# Fitting a helical minibinder to lipid A deacylase

How does a binder grip a greasy surface that is interrupted by charged and polar groups? This site on lipid A deacylase from Wohlfahrtiimonas, formed mainly by strands with a helix and a loop alongside, poses that problem. Covering hydrocarbon is favorable, but taking water from a polar group is costly unless it finds another partner.

Target sequence: MLATMVAASVNLASAWQLEVSAGHTGQSENTFRIGARSPWEGKYFDTSVGYLSGYWDVAYTYWEKGKYGKDVSSISLSPVLTYNFYTGSGMEPFIELGVGIAAFSKTKVGDQNLGSSVNFEDRIGIGATIGAHTFGARAIHYSNAGLKRPNEGIESYALYYAYEF

Starting binder, 78 residues: DIAEILKTNIRKVFKVIDKEAKIFLLDVIDVLEKNKGKSSEEVRKAILPVAKTFVTNLISQVVPLIKEFIEKVKKELQ

Here is the predicted structure of the unmutated complex.
Amino acid sequence: MLATMVAASVNLASAWQLEVSAGHTGQSENTFRIGARSPWEGKYFDTSVGYLSGYWDVAYTYWEKGKYGKDVSSISLSPVLTYNFYTGSGMEPFIELGVGIAAFSKTKVGDQNLGSSVNFEDRIGIGATIGAHTFGARAIHYSNAGLKRPNEGIESYALYYAYEF
Amino acid sequence: DIAEILKTNIRKVFKVIDKEAKIFLLDVIDVLEKNKGKSSEEVRKAILPVAKTFVTNLISQVVPLIKEFIEKVKKELQ
Repeated sequence: MLATMVAASVNLASAWQLEVSAGHTGQSENTFRIGARSPWEGKYFDTSVGYLSGYWDVAYTYWEKGKYGKDVSSISLSPVLTYNFYTGSGMEPFIELGVGIAAFSKTKVGDQNLGSSVNFEDRIGIGATIGAHTFGARAIHYSNAGLKRPNEGIESYALYYAYEF
Repeated sequence: DIAEILKTNIRKVFKVIDKEAKIFLLDVIDVLEKNKGKSSEEVRKAILPVAKTFVTNLISQVVPLIKEFIEKVKKELQ
């Protein structure tokens, strides 16, 4: 009940974005991600240099097998903060920083034992938006932050593309 | 080289994010338990200071790490 009430108080933007991503783990197994993004409508600390904004991200990630021999799926939900730069052109470069949660179909992913099916999803990245198109590069780290053992963690280093409808 | 700079500095950022996210999660759980049975507005008001602390602590620690990373990359490219 309480989680439902908190979720119901979140306002989603009218626009949405579809993202696709391909990358690899720190152990060189492939990762593929597809997601939906809901950009925040507000611009904060809006100056001649840039502005702070963000998006909600819901995504599915496919993790190719490593030494544990099984492919893995994950679903994640993350708020992502962006700082967006004005350039005087049609291009807005940005830096992103996010933290959220992810649920994995298995606790052993690629070559890593995460120790938990539920983990934090930490991201940092850079990119640029031109009209409806966004291109970026990011590193994402998954760990349970020591709430369970083991906590080897796993990374995805990826390029991504997003389109805004 | 740039790959080592990237790996080293990104790990510092992730360490900060993990630490602050754990604190935030535990603080939110505590607030929710202490405010069980209250209205959604009362709960939102109780969570707001916790969220502000989380964002403030995260940004204040991550921004210097990003600045350090940028300077290292600049030096390497010269």

All structures and effects on binding here are computed rather than measured. Each trial makes replacements in the template, the best design so far. Residues belong to the binder unless marked as the target's.

## D18Y and A21I

Problem: Would you keep D18Y with A21I, or drop it?

Solution: Drop it; predicted binding suffers. In helix 1, D18 hydrogen-bonds to target H141 and S143, and A21 rests against target F120. Larger side chains may crowd this patch, though the variant cannot be placed reliably.

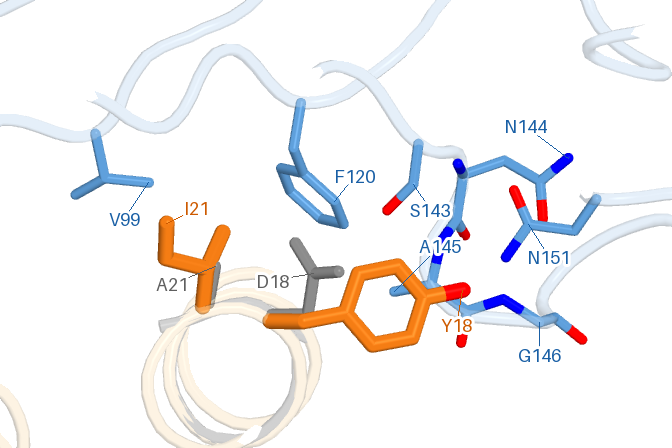
D18Y and A21I overlaid on the template's pose near target F120 and S143, with old side chains gray, new ones orange and target residues blue. Each close-up shows one of several predicted models, with close polar atoms joined by dashes; the text goes by what most predictions agree on, which may be fewer bonds.

## F14H, A21G and F54M

Problem: Do F14H, A21G and F54M make binding tighter or looser?

Solution: Looser, by prediction, with no dependable pose. F14 lies across target D122–I124 and A139–H141, while F54 meets target V99. Polar histidine, helix-loosening glycine and flexible methionine could each contribute.

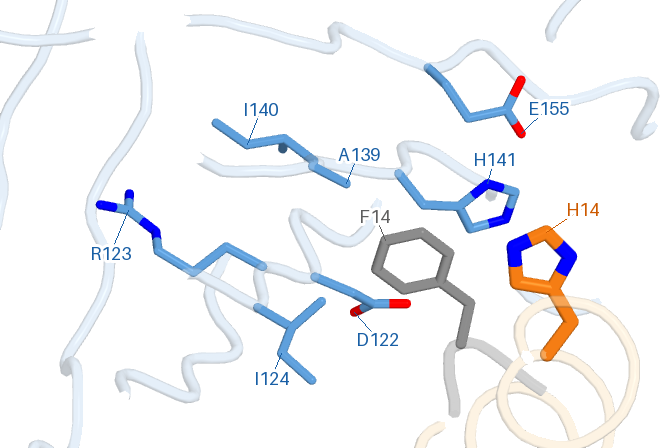
F14H overlaid on the template's pose near target D122–I124 and A139–H141.

## A21I, F54Y and I66Y

Problem: What do A21I, F54Y and I66Y do to the complex's strength?

Solution: They are predicted to weaken it. The original residues touch target F120, V99 and I124, respectively. The new contacts are uncertain, but extra bulk and hydroxyls may suit these nonpolar partners poorly.

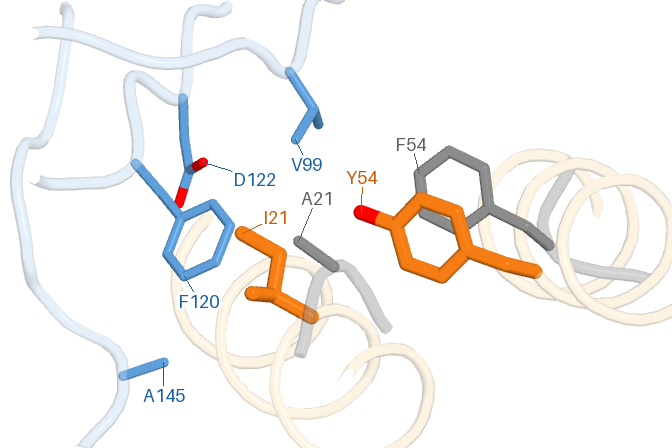
A21I and F54Y near target V99 and F120.

## S60K and I70L

Problem: What would you anticipate from S60K and I70L?

Solution: Essentially no change in predicted binding, so the template stays. Neither helix 2 position steadily touches the target before or after, although I10 loses contact with target A139.

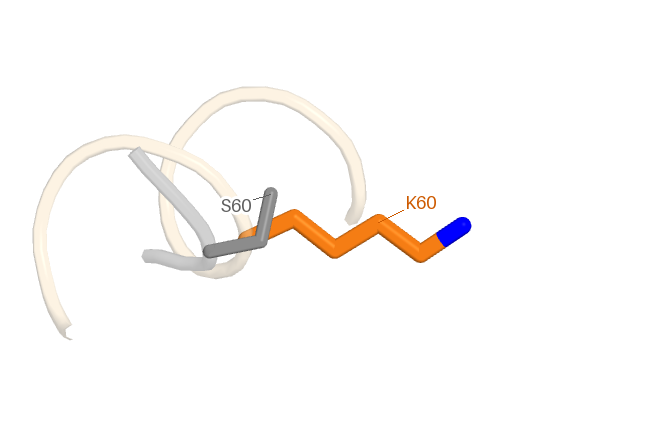
S60K, with no target residue close enough to draw.

## I17E and L48Y

Problem: Do I17E and L48Y strengthen the binder's hold?

Solution: Yes, greatly in the prediction, and this becomes the template. E17 keeps isoleucine's contacts with target V99 and D122, reaches target L97, and hydrogen-bonds to the backbone of target R123. That bond plausibly outweighs repulsion from target D122.

Y48 grazes target V6, where leucine had no steady contact, and I59 gains target L81. Neither replacement can take sole credit.

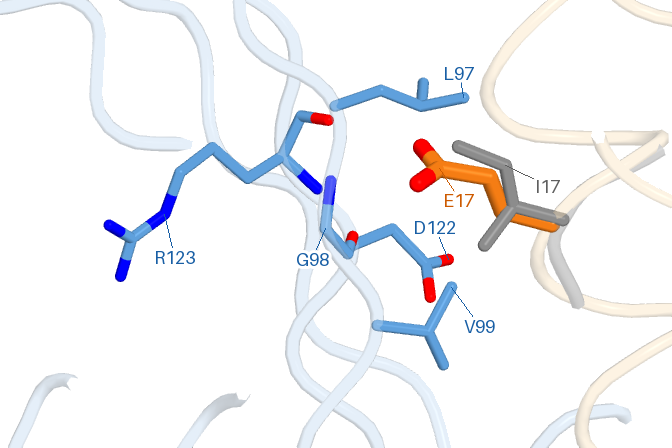
I17E near target L97–V99, D122 and R123.

## R44G and K52V

Problem: Estimate whether R44G with K52V improves, impairs or maintains binding.

Solution: It greatly impairs predicted binding. Unlike lysine, V52 packs against target A3 and V6, and Y48, V55 and T56 gain contacts on the same target helix. However, I10 loses target A139 and D18 loses target A145. Position 44 stays off the interface, but glycine there may destabilize helix 2.

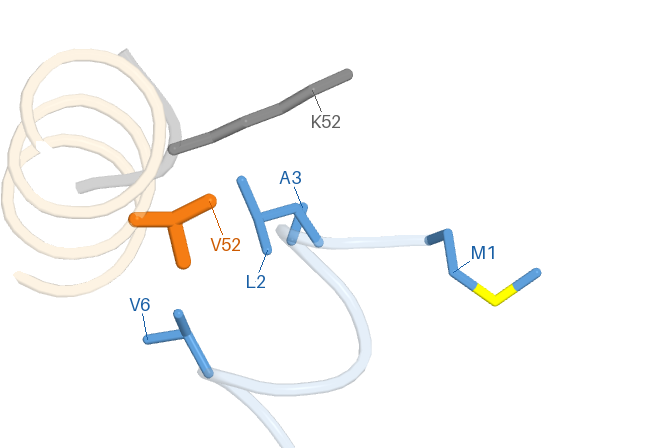
K52V near target L2, A3 and V6.

## I10D and F14W

Problem: Would you keep I10D with F14W, or drop it?

Solution: Drop it; predicted binding suffers badly, leaving no trustworthy pose. I10 and F14 both cover target I124 and A139. Aspartate would bring charge to this nonpolar patch, and tryptophan may be too large.

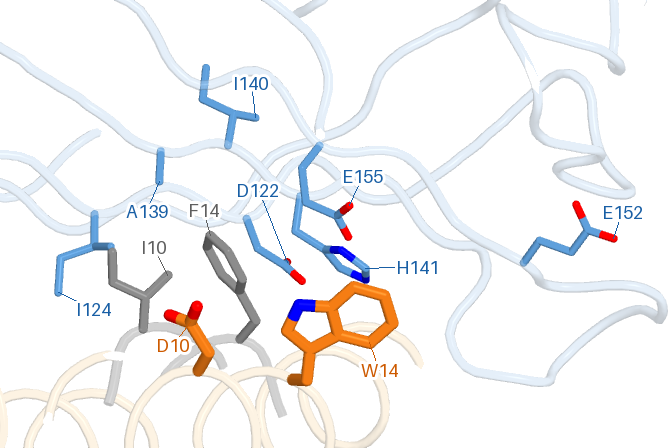
I10D and F14W overlaid on the template's pose near target I124 and A139–H141.

## A21V and K22M

Problem: With A21V and K22M, does the binder hold more tightly or more loosely?

Solution: Far more loosely, as modelled, and its placement is uncertain. A21 meets target F120, and K22 meets L147 in the target's loop. Branched valine may fit poorly, as isoleucine may have, though losing lysine could also matter.

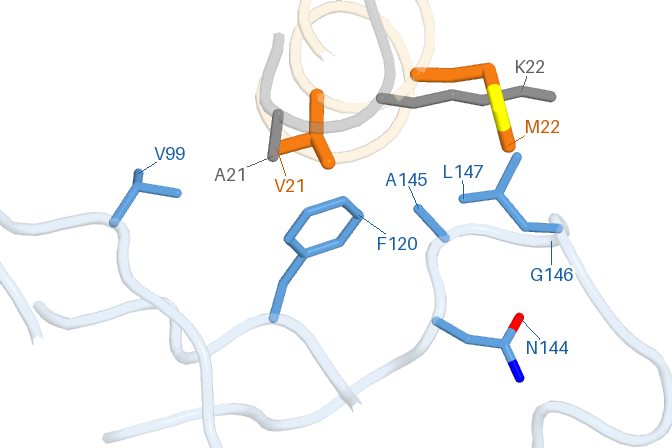
A21V and K22M overlaid on the template's pose near target F120 and L147.

## I29K and K52V

Problem: What do I29K and K52V do to the complex's strength?

Solution: They are predicted to strengthen it, and both enter the template. V52 again gives target A3 and V6 a nonpolar partner, while position 29 makes no steady contact either way. This suggests that R44G drove the earlier loss, although I29K may also help here.

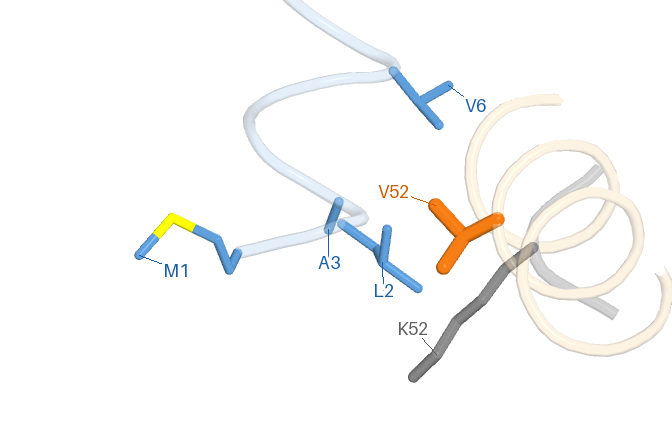
K52V beside target L2, A3 and V6.

## F14Y, E17S and Y48Q

Problem: What would you anticipate from F14Y, E17S and Y48Q?

Solution: A steep predicted decline, without a reliable pose. The template's E17 hydrogen-bonds to the backbone of target G98 and R123, probably beyond serine's reach. Tyrosine may bury a hydroxyl where F14 covers the strands. Y48 has no steady contact to lose in this template.

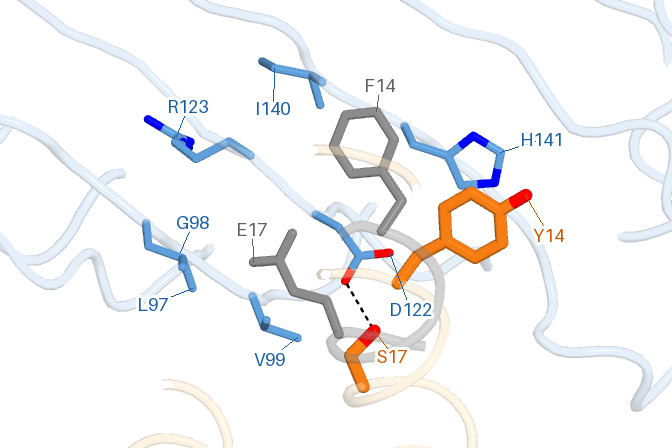
F14Y and E17S near target G98, D122, R123 and H141.

## E17A and V31I

Problem: Do E17A and V31I strengthen the binder's hold?

Solution: No, predicted binding gets much weaker. A17 touches only target D122, giving up the backbone hydrogen bonds and the packing against target L97 and V99. Position 31 stays out of contact, so losing glutamate is the likelier cause.

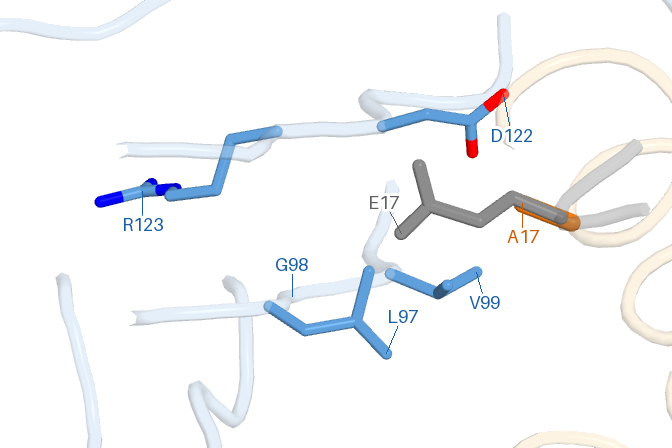
E17A near target L97–V99, D122 and R123.

## E17A and V52T

Problem: Estimate whether E17A with V52T improves, impairs or maintains binding.

Solution: It severely impairs predicted binding, and the new contacts are unresolved. Alanine again removes glutamate's hydrogen bonds, while threonine would put a hydroxyl beside nonpolar target A3 and V6, perhaps adding to the cost.

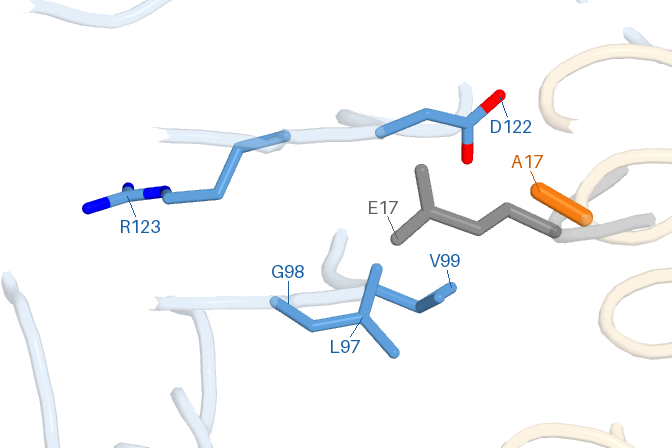
E17A overlaid on the template's pose near target G98, D122 and R123.

## D18W and V62Y

Problem: Would you keep D18W with V62Y, or drop it?

Solution: Drop it; computed binding falls sharply, with no clear placement. D18 hydrogen-bonds to target S143 and touches target A145, while V62 meets target L97. Any relief from removing a negative charge near target D122 seems outweighed by added bulk or the lost bond.

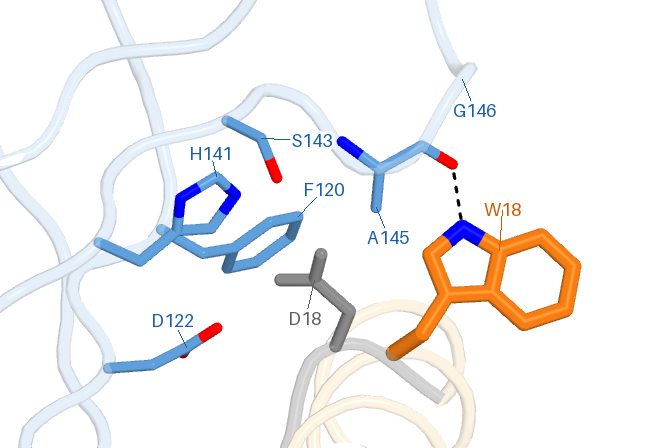
D18W near target D122, H141 and S143.

## A21I and K22L

Problem: Do A21I and K22L make binding tighter or looser?

Solution: Much looser, by prediction. Whether the contacts with target F120 and L147 survive is unclear. Every trial that enlarges A21 loses ground, which suggests limited room, though none changes it alone.

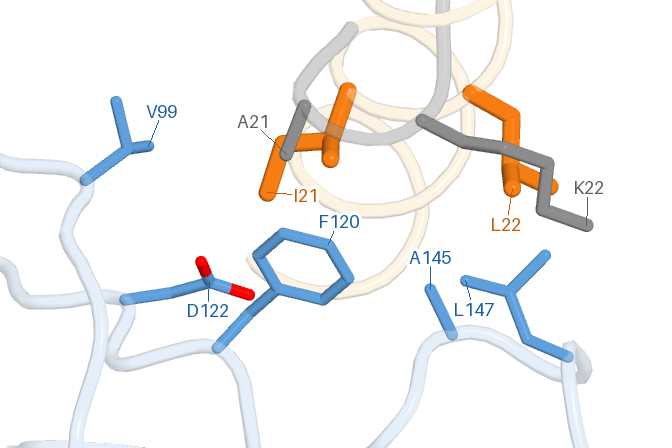
A21I and K22L near target F120 and L147.

## K7N, N9F and K15S

Problem: What do K7N, N9F and K15S do to the complex's strength?

Solution: They strengthen the modelled complex, and all join the template. None of the original residues steadily touches the target, and afterward only F9 brushes target I124. So faint a contact does not explain the gain.

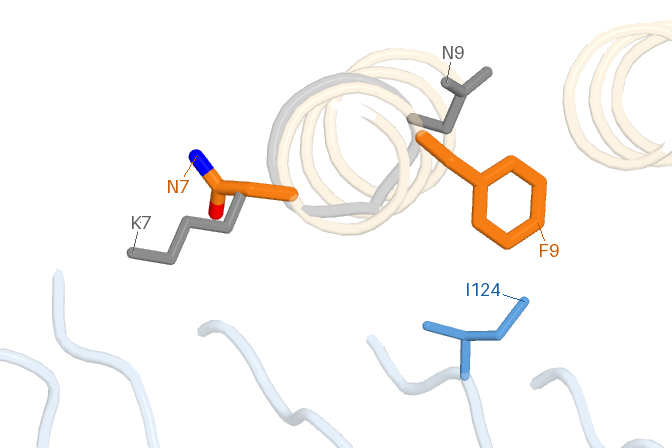
N9F and K7N, shown with target I124.

## F14N and I59F

Problem: What would you anticipate from F14N and I59F?

Solution: A large predicted decline, with no settled pose. Asparagine probably cannot match F14's broad cover of the strands. I59 meets target L2 and L81, where a rigid ring may fit poorly.

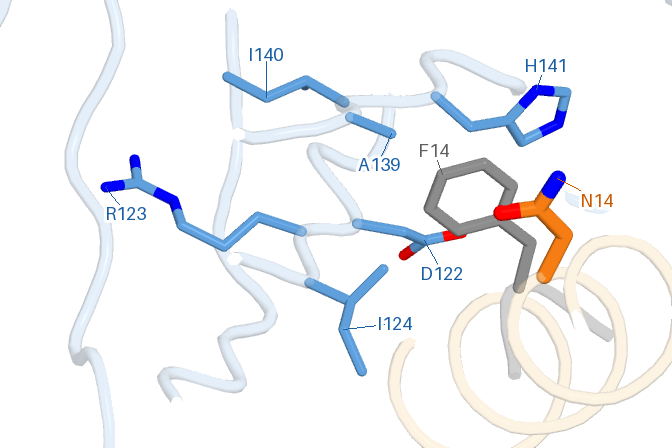
F14N overlaid on the template's pose near target D122–I124 and A139–H141.

## F14S and V52L

Problem: Do F14S and V52L strengthen the binder's hold?

Solution: No, predicted binding is far weaker and the pose is uncertain. Serine removes the ring from the strands, and leucine may crowd target A3 and V6. The repeated losses when F14 changes point to that position, although no trial isolates it.

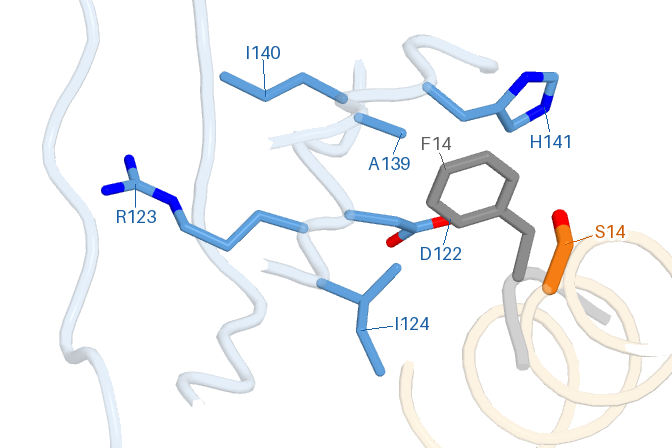
F14S overlaid on the template's pose near target D122–I124 and A139–H141.

## What this target wants

The best design carries K7N, N9F, K15S, I17E, I29K, L48Y and K52V. It is predicted to bind far better than the start, through a confidently modelled interface.

Final sequence: DIAEILNTFIRKVFSVEDKEAKIFLLDVKDVLEKNKGKSSEEVRKAIYPVAVTFVTNLISQVVPLIKEFIEKVKKELQ

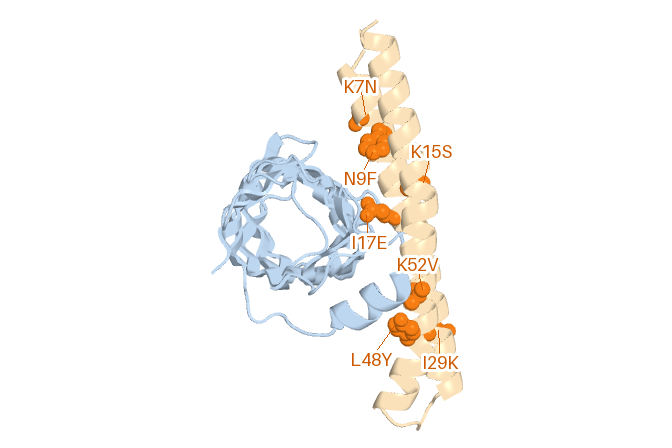
The final complex, with the target pale blue, the binder pale orange and side chains that differ from the start as orange spheres.

On helix 1, the predictions favor phenylalanine at 14 spanning the strands and glutamate at 17 reaching the backbone of target G98 and R123. They also favor a small alanine at 21 against target F120, D18 bonding to target S143, and K22 along target L147. Acidic side chains appear tolerable near target D122 when they have hydrogen-bond partners.

Around this center, the models favor nonpolar packing. I10 and V13 cover target I124, and L25 covers target F120. On helix 2, F54, L58 and V62 meet target V99 or L97, while Y48, V52, V55 and I59 line the target's helix.

The predictions argue against replacing F14, shortening E17, enlarging D18 or A21, charging position 10, or putting glycine into a helix. Each warning is an inference from replacements made in combination.